Fitting a nanobody to a betaproteobacterial exonuclease domain-containing protein

The chemical problem at this site, on an exonuclease domain-containing protein from Betaproteobacteria, was to cover hydrophobic helical surface while satisfying the charged and polar groups beside it. Several residues there are alanines or glycines, which offer a binder little side chain to grip. The structures here were modeled, and every effect on binding is a prediction drawn from them rather than a measurement.

Target sequence: MKPILFYDTETTGLPQWKLPSDDPLQPHITQLAAELVDEDTGDVLDSMDVLIQPDGWTIPDDVAELTGITTERAAEFGVPLAQAMDSFLNLWAQVGLRVGHNEPFDARMVRIELMRVIGEGAADAWKEGAAFCTCSNSTKLVNLPPTERMLAAGKKNAKPPNLAEAFEFFTGRKLEGAHNAMVDVAGCRAVYFGILRHREAA

Starting nanobody: EVQLVESGGGVVQPGRSLRLSCAASGFTLSDSFMHWVRQAPGKGLEWIGNILFGVRKNYNPSLKSLVTISRDDSTNTLYLQMNSLRAEDTAIYYCARQRLGGYEFDYWGKGTLVTVSS

Co-folded model of the target and the binder:
């Protein structure tokens, strides 16, 4: 049995890639969702789906409109960050691989929060963990044409698919309820196994 | 060089308590997922529990009421407290470090023998 961790974050904003992970300008996770999945059977063995209680920060209105997570909702129904990270690390301790769509984004967000609640040692250990990005591993398979913005920047490679695009390619169905972290985790799982099946057919 | 050295084993009477130590060198315990495992004579390995970065502890449900895992960061030492020892607790006890990115333990101690005998 080889459990895999599928995970996704909703956040107050994009990570500040040029700033240190402990910089106060770094955004906050607003929702953390994960599934522990048996790679051989595809069975979901365990899961978590939590809102994070704001602690000195708010969720911008445009982010709240997109995700459905307002500061008020997160304050009422969220759990403390340390509790969420404890649960998440317990799932991660059971796996040899973590999987996300555009996984470097979520990996950076988890590292930022580990700096806040535990420290640099845990954040560095997380950074060294094995990861699989369904976005980068599906770009050539999905093979979307470059966008006008990409062409203007001199890039003629295939557009990296967002989760909905990859999901539709591998399943033939539209992803309903995007930008809900738990929906996105399940979608990412479907894409991951779609990639594996495609590689086996080749 | 990573090393794990267990100590504190020996012969003890049923019903007594015993604390095992695992001295770690070459790495920091608080940056690792650490485990205790035992092997009774003629039996397979039995997982006792773990400690994750020193934040979360998990135990084998059958042993949960009898054992406690702890850590002392100042000495980089992992502990296993065992209470109400029984003859079936006779085993070699190991500490092990989990390799991140896999399921295997990448470093083990040599073990310390605990014999529970009246």
């Amino acid at each position: 049995m080889k459990p895999i961790l599928f995970y996704d974050t909703e956040t107050t904003g994009l990570p500040q890639w040029k700033l240190p992970s402990d910089d106060p300008l770094q955004p906050h996770i607003t929702q953390l969702a994960a599934e522990l999945v048996d790679e051989d059977t595809g069975d979901v063995l365990d899961s978590m789906d939590v809102l994070i209680q704001p602690d000195g920060w708010t969720i911008p209105d445009d982010v709240a409109e997109l995700t459905g997570i307002t500061t008020e909702r997160a304050a009422e129904f969220g759990v403390p960050l340390a509790q969420a990270m404890d649960s998440f690390l317990n799932l991660w301790a059971q796996v040899g691989l973590r999987v996300g769509h555009n996984e470097p984004f979520d990996a950076r967000m988890v590292r930022i929060e580990l700096m806040r609640v535990i420290g640099e040692g845990a954040a560095d250990a997380w950074k060294e963990g094995a990861a699989f990005c369904t976005c980068s591993n599906s770009t050539k398979l999905v093979n979307l044409p470059p966008t006008e913005r990409m062409l203007a920047a001199g890039k003629k490679n295939a557009k990296p698919p967002n989760l909905a695009e990859a999901f539709e390619f591998f399943t033939g169905r539209k992803l309903e309820g995007a930008h809900n972290a738990m929906v996105d985790v399940a979608g990412c799982r479907a894409v991951y196994f779609g990639i594996l099946r495609h590689r086996e057919a080749a | 060089e990573v090393q794990l050295v267990e100590s504190g084993g020996g012969v003890v009477q049923p019903g007594r308590s015993l604390r095992l130590s695992c001295a770690a060198s070459g790495f920091t315990l608080s940056d690792s997922f650490m485990h205790w495992v035992r092997q009774a004579p003629g039996k397979g390995l039995e997982w006792i529990g773990n400690i994750l970065f020193g934040v979360r502890k998990n135990y084998n449900p059958s042993l949960k009421s009898l054992v406690t895992i702890s850590r002392d960061d100042s000495t980089n030492t992992l502990y296993l407290q065992m209470n109400s020892l029984r003859a079936e607790d006779t085993a070699i006890y190991y500490c092990a470090r989990q390799r991140l990115g896999g399921y295997e333990f990448d470093y083990w101690g040599k073990g310390t023998l605990v014999t529970v005998s009246s």

Numbering runs sequentially along each chain, not by an antibody scheme. At the start, the binder's F33 in CDR1 lay against target W92 and A93. CDR2 covered helical residues including target D86, L89 and N90, while CDR3 reached target K2, P3, V95, G96 and A125. Each variant was made from the best design so far, the parent sequence, and compared with it.

1. G101Q/G102Y put side chains on neighboring CDR3 glycines. G101 had grazed target G96 and A130, and G102 target V95 and G96. The pair was predicted to weaken binding and was dropped. No reliable pose emerged, so contacts could not show which mutation was responsible.

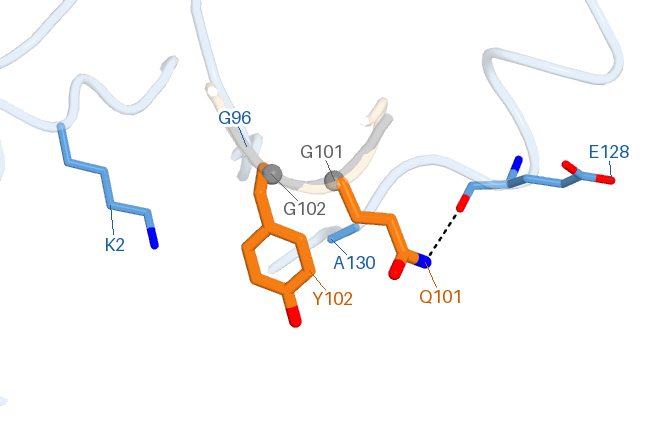
G101Q/G102Y near target K2, G96, E128 and A130, with old residues gray, new side chains orange and target residues blue. Each close-up shows one of several predicted models, with close polar atoms joined by dashes; a bond that most other predictions lack is treated as absent in the text.

2. G102Y alone replaced the glycine that had brushed target V95 and G96. The calculation favored it, and it became the parent sequence. The tyrosine packed against target A130, probably burying surface that glycine could not reach. This also pointed to G101Q as the liability in the first variant.

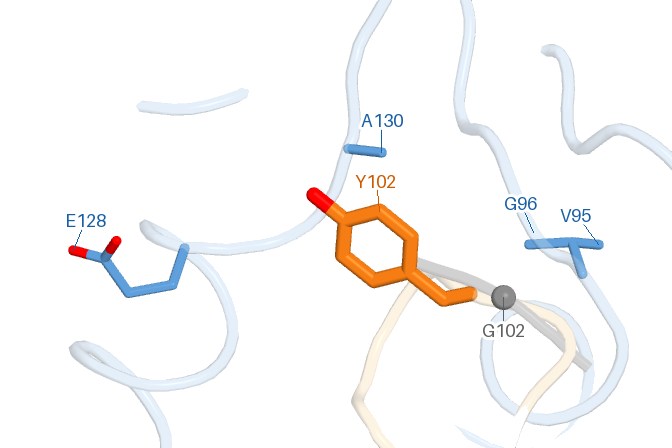
G102Y beside target V95, G96, E128 and A130.

3. F53I/G101W changed a CDR2 phenylalanine that rested on target L89, I118 and A122, and the glycine now skimming target W92, V95, G96, L97, G129 and A130. The variant was far less likely to bind, by the model, and was discarded. It could not be placed with confidence; losing the ring, crowding position 101, or both may have been responsible.

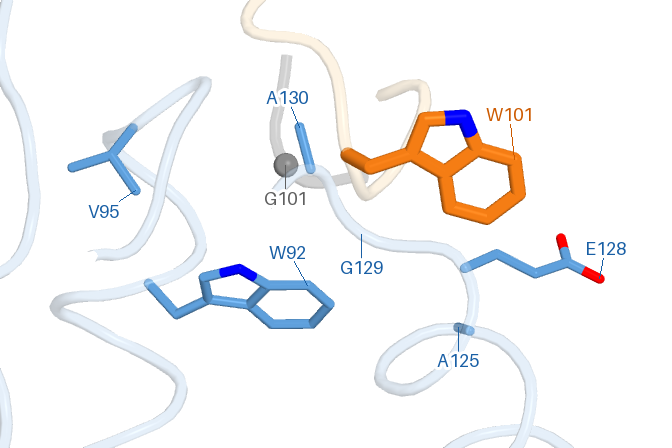
G101W among target W92, V95, A125, E128, G129 and A130.

4. G101H put histidine at that same closely surrounded glycine, with no other mutation. It gave a much poorer predicted binder with no dependable pose, so glycine stayed. Glutamine, tryptophan and histidine had all appeared in disfavored variants, suggesting that this position lacked room for a side chain or needed glycine's backbone freedom.

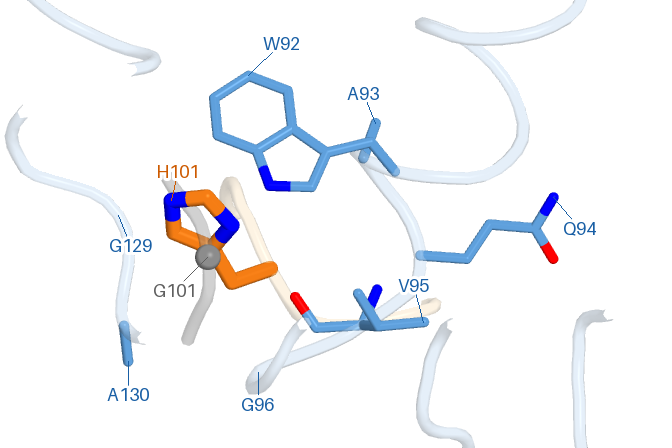
G101H with target W92, V95, G96, G129 and A130.

5. L100W enlarged the CDR3 leucine lying against target W92 and A125. The calculation strongly disfavored it, and the parent sequence stood. The binding geometry was uncertain, but an indole may simply have been too bulky for the space beside the target's own tryptophan.

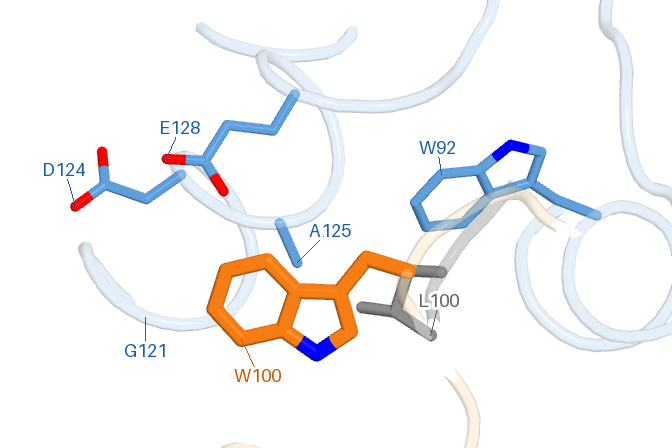
L100W near target W92, G121, D124, A125 and E128.

6. L100P/Y103G changed the same leucine and removed the CDR3 tyrosine ring that covered target K2, P3, V95 and G96. Together they were predicted to strengthen binding greatly, and both were carried forward. P100 kept the contacts with target W92 and A125, whereas G103 only grazed target V95 and G96. Elsewhere, binder Y102 gained a hydrogen bond to the target E128 backbone, F53 reached target W92, and L52 reached target L89, while binder L52 and R56 stopped packing against target N90. Proline may have stiffened the loop in a shape that seated the whole interface better, although neither mutation was tested alone.

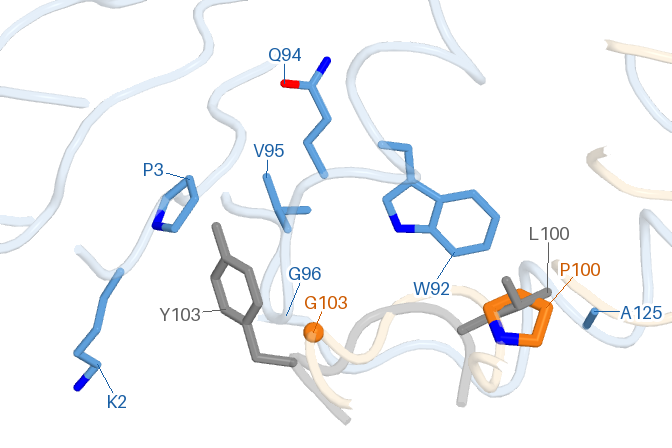
L100P/Y103G with target K2, P3, W92, V95, G96 and A125.

7. Y102R replaced the CDR3 tyrosine that hydrogen-bonded to the target E128 backbone and lay over G129 and A130. The result was expected to be a weaker binder and was not kept. Arginine preserved the hydrogen bond but lost the packing, suggesting that a flat ring suited this glycine-alanine stretch better than a flexible, charged chain.

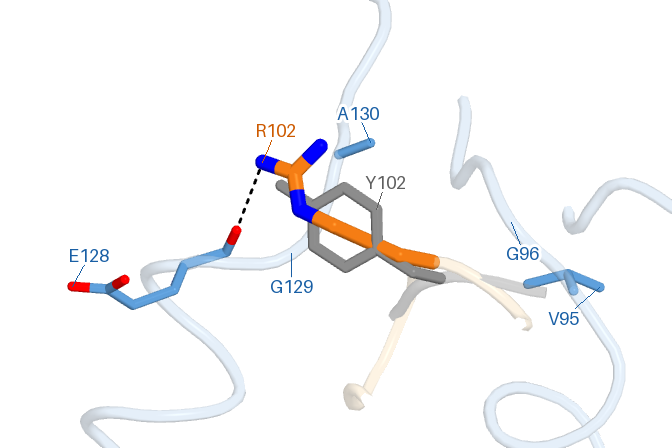
Y102R beside target E128, G129 and A130.

8. F33R/R56Y altered the CDR1 ring on target W92 and A93 and the CDR2 arginine against target D86. By the model, this variant was much less likely to bind, and it was set aside. No trustworthy pose was found. Putting a charge against the nonpolar W92 and A93 was a plausible cost, but the comparison did not separate the mutations.

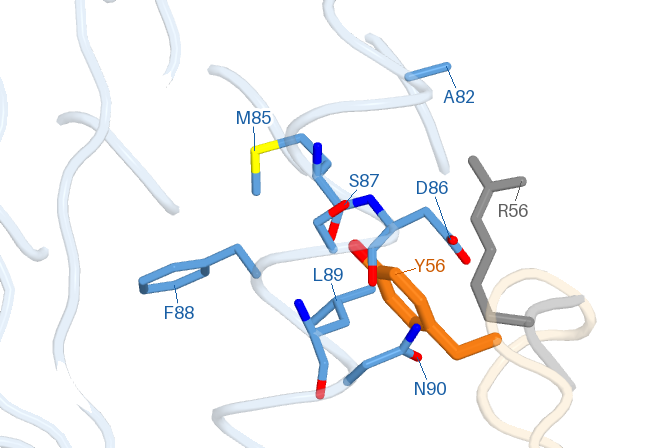
R56Y, laid onto the parent sequence's pose, near target A82, M85, D86 and L89.

9. F53Y/R56K made conservative changes in CDR2, where F53 nestled among target L89, W92, I118, A122 and A125, and R56 touched target D86. The pair was predicted to weaken binding sharply and was rejected. With no reliable pose, the cause remained open, though tyrosine's hydroxyl could have been costly to bury in such hydrophobic surroundings.

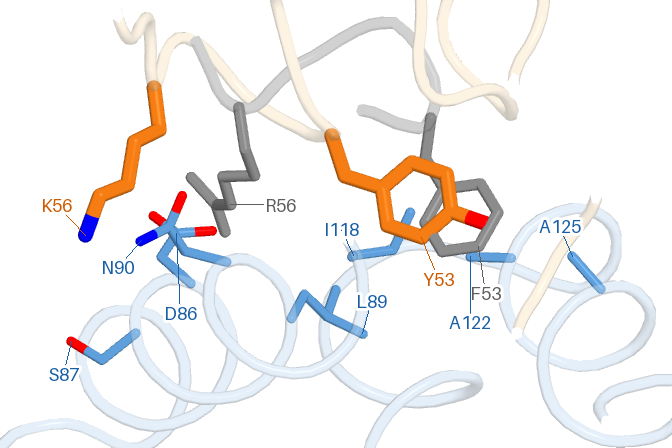
F53Y/R56K with target D86, L89, I118, A122 and A125.

10. L52M exchanged the branched CDR2 leucine on target L89 and A93 for a longer, unbranched side chain. It was a far poorer predicted binder, so leucine remained. Methionine touched target L89 and N90 but left A93. Binder G103 gained a backbone-to-backbone hydrogen bond with target V95, and binder D31 lost contact with target G121. Leucine's shape probably fitted better, although these modest shifts did not fully explain so large an effect.

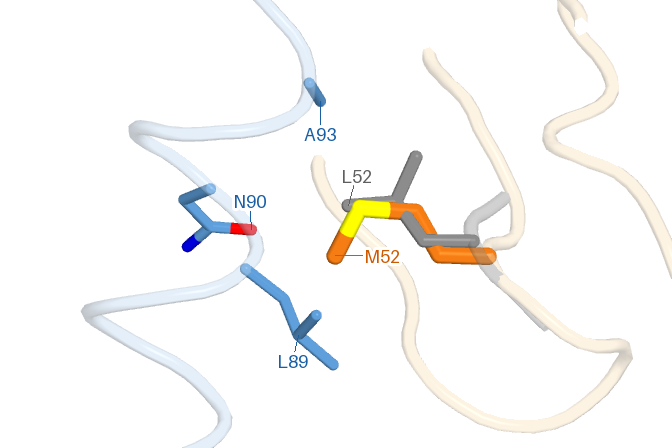
L52M against target L89, N90 and A93.

11. L52K introduced a charge where that leucine met target L89 and A93. It was heavily disfavored by the calculation and went no further. The model gave no settled pose; lysine presumably lacked leucine's compact fit and brought an ammonium group to a nonpolar patch.

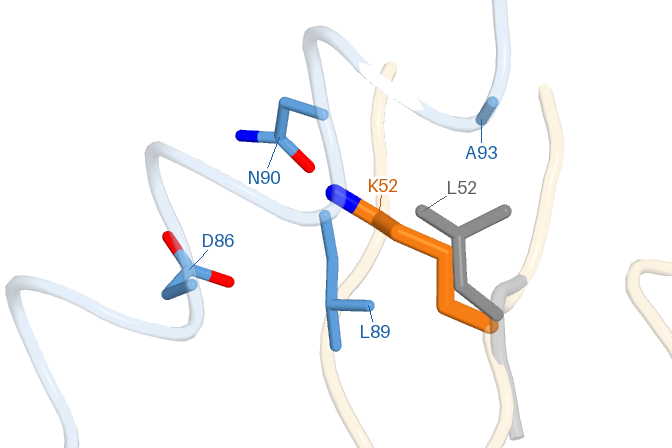
L52K, laid onto the parent sequence's pose, near target D86, L89, N90 and A93.

12. Y102F/E104D removed the hydroxyl from the tyrosine at target E128, G129 and A130, and shortened a CDR3 glutamate that had no steady target contact. The variant was expected to be a weaker binder, leaving the parent sequence unchanged. F102 packed along the same stretch without the hydrogen bond to the E128 backbone, and D104 found no lasting partner. The missing bond was the likelier cause, though an indirect effect of E104D could not be excluded.

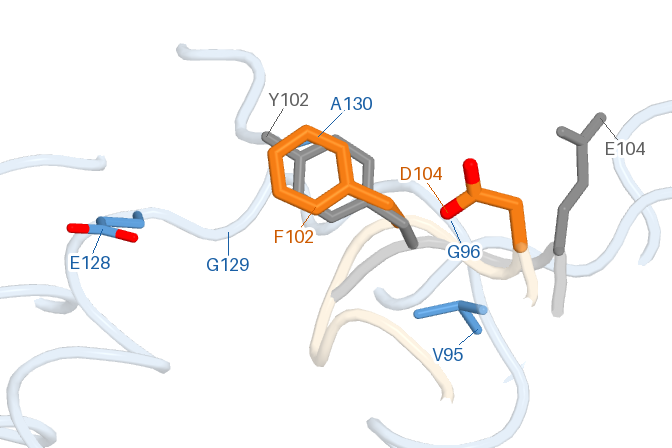
Y102F/E104D with target V95, G96, E128, G129 and A130.

13. D31L/F53M replaced the CDR1 aspartate on target G121 and the CDR2 ring among target L89, W92, I118, A122 and A125. Predicted binding weakened greatly, and neither mutation was retained. L31 still touched target G121, but M53 held only target A122. Binder L52 and R56 moved onto target N90, losing L89 and D86 respectively. The loss of the ring's broad packing seemed the main cost, though it was not isolated.

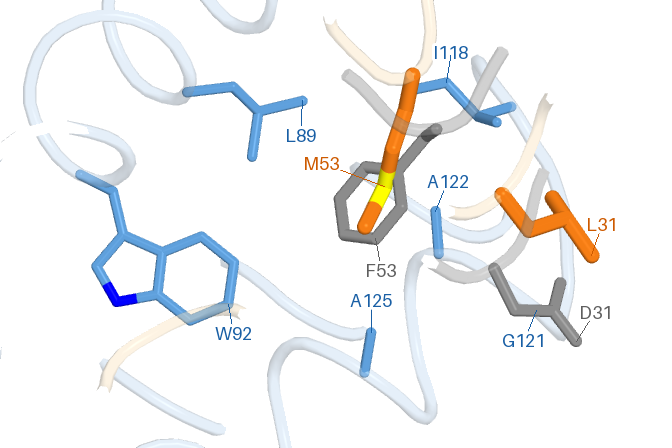
D31L/F53M near target L89, W92, I118, G121, A122 and A125.

14. R56Y/G103Y replaced the CDR2 arginine on target D86 and restored tyrosine where the CDR3 glycine lightly touched target V95 and G96. This variant was a better predicted binder and became the parent sequence. Y56 lay along target M85, D86 and L89 and hydrogen-bonded to the A82 backbone. Y103 covered target K2, V95 and G96 and hydrogen-bonded to the P3 backbone. Either ring could have contributed, since each combined packing with a polar anchor. The result also made F33R the likelier culprit in variant 8.

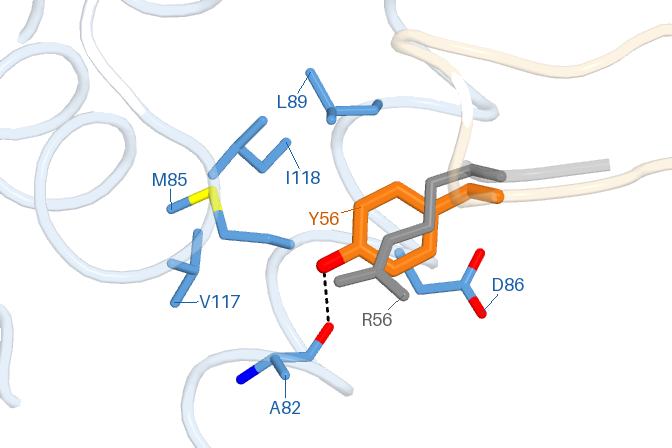
R56Y beside target A82, M85, D86, L89, V117 and I118.

15. L52V shortened the CDR2 leucine bridging target L89 and A93. The model made this variant less likely to bind, and leucine was kept. Valine held target L89 but lost A93, as methionine had, suggesting that spanning both required leucine's length and branching.

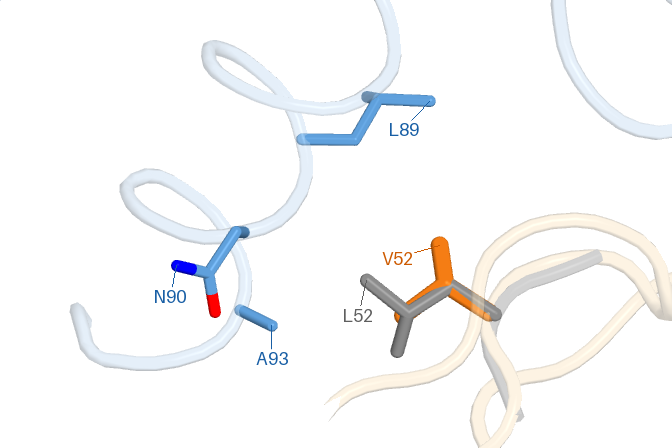
L52V with target L89, N90 and A93.

The best design overall was variant 14, which differed from the start by R56Y/L100P/G102Y. It was expected to be a far stronger binder than the starting nanobody, and its interface was modeled with confidence.

Final sequence: EVQLVESGGGVVQPGRSLRLSCAASGFTLSDSFMHWVRQAPGKGLEWIGNILFGVYKNYNPSLKSLVTISRDDSTNTLYLQMNSLRAEDTAIYYCARQRPGYYEFDYWGKGTLVTVSS

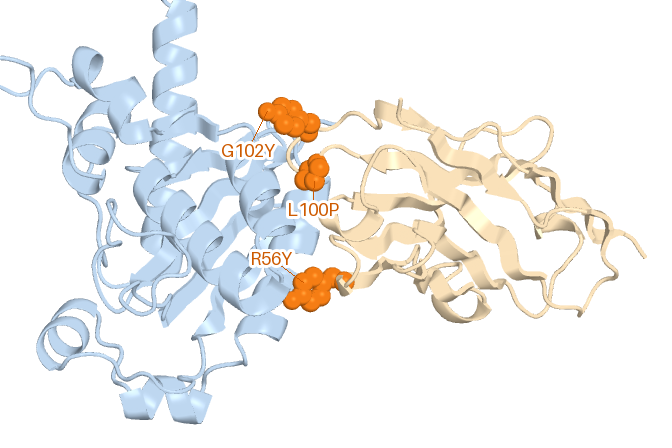
The final complex, with the target pale blue, the binder pale orange and side chains that differ from the start as orange spheres.

For this target, the predictions favored a closely fitted hydrophobic center: binder F33 on target W92 and A93, leucine at 52 across target L89 and A93, and phenylalanine at 53 among target L89, W92, I118, A122 and A125. Around it, they favored designs with tyrosines at binder positions 56, 102 and 103, each pairing ring packing with a hydrogen bond to target backbone. Binder N58 and Q98 added hydrogen bonds to target N90 and the A93 backbone, but were never varied. In CDR3, the preferred designs had a compact proline at 100 and glycine at 101. Of the retained mutations, only G102Y was favored in a test of its own.

The predictions argued against side chains at binder position 101, tryptophan at 100, arginine at 102, and methionine, lysine or valine at 52. Less certainly, because the evidence came from paired mutations, they also argued against placing a charge at 33, replacing the phenylalanine at 53, or removing the hydroxyl at 102.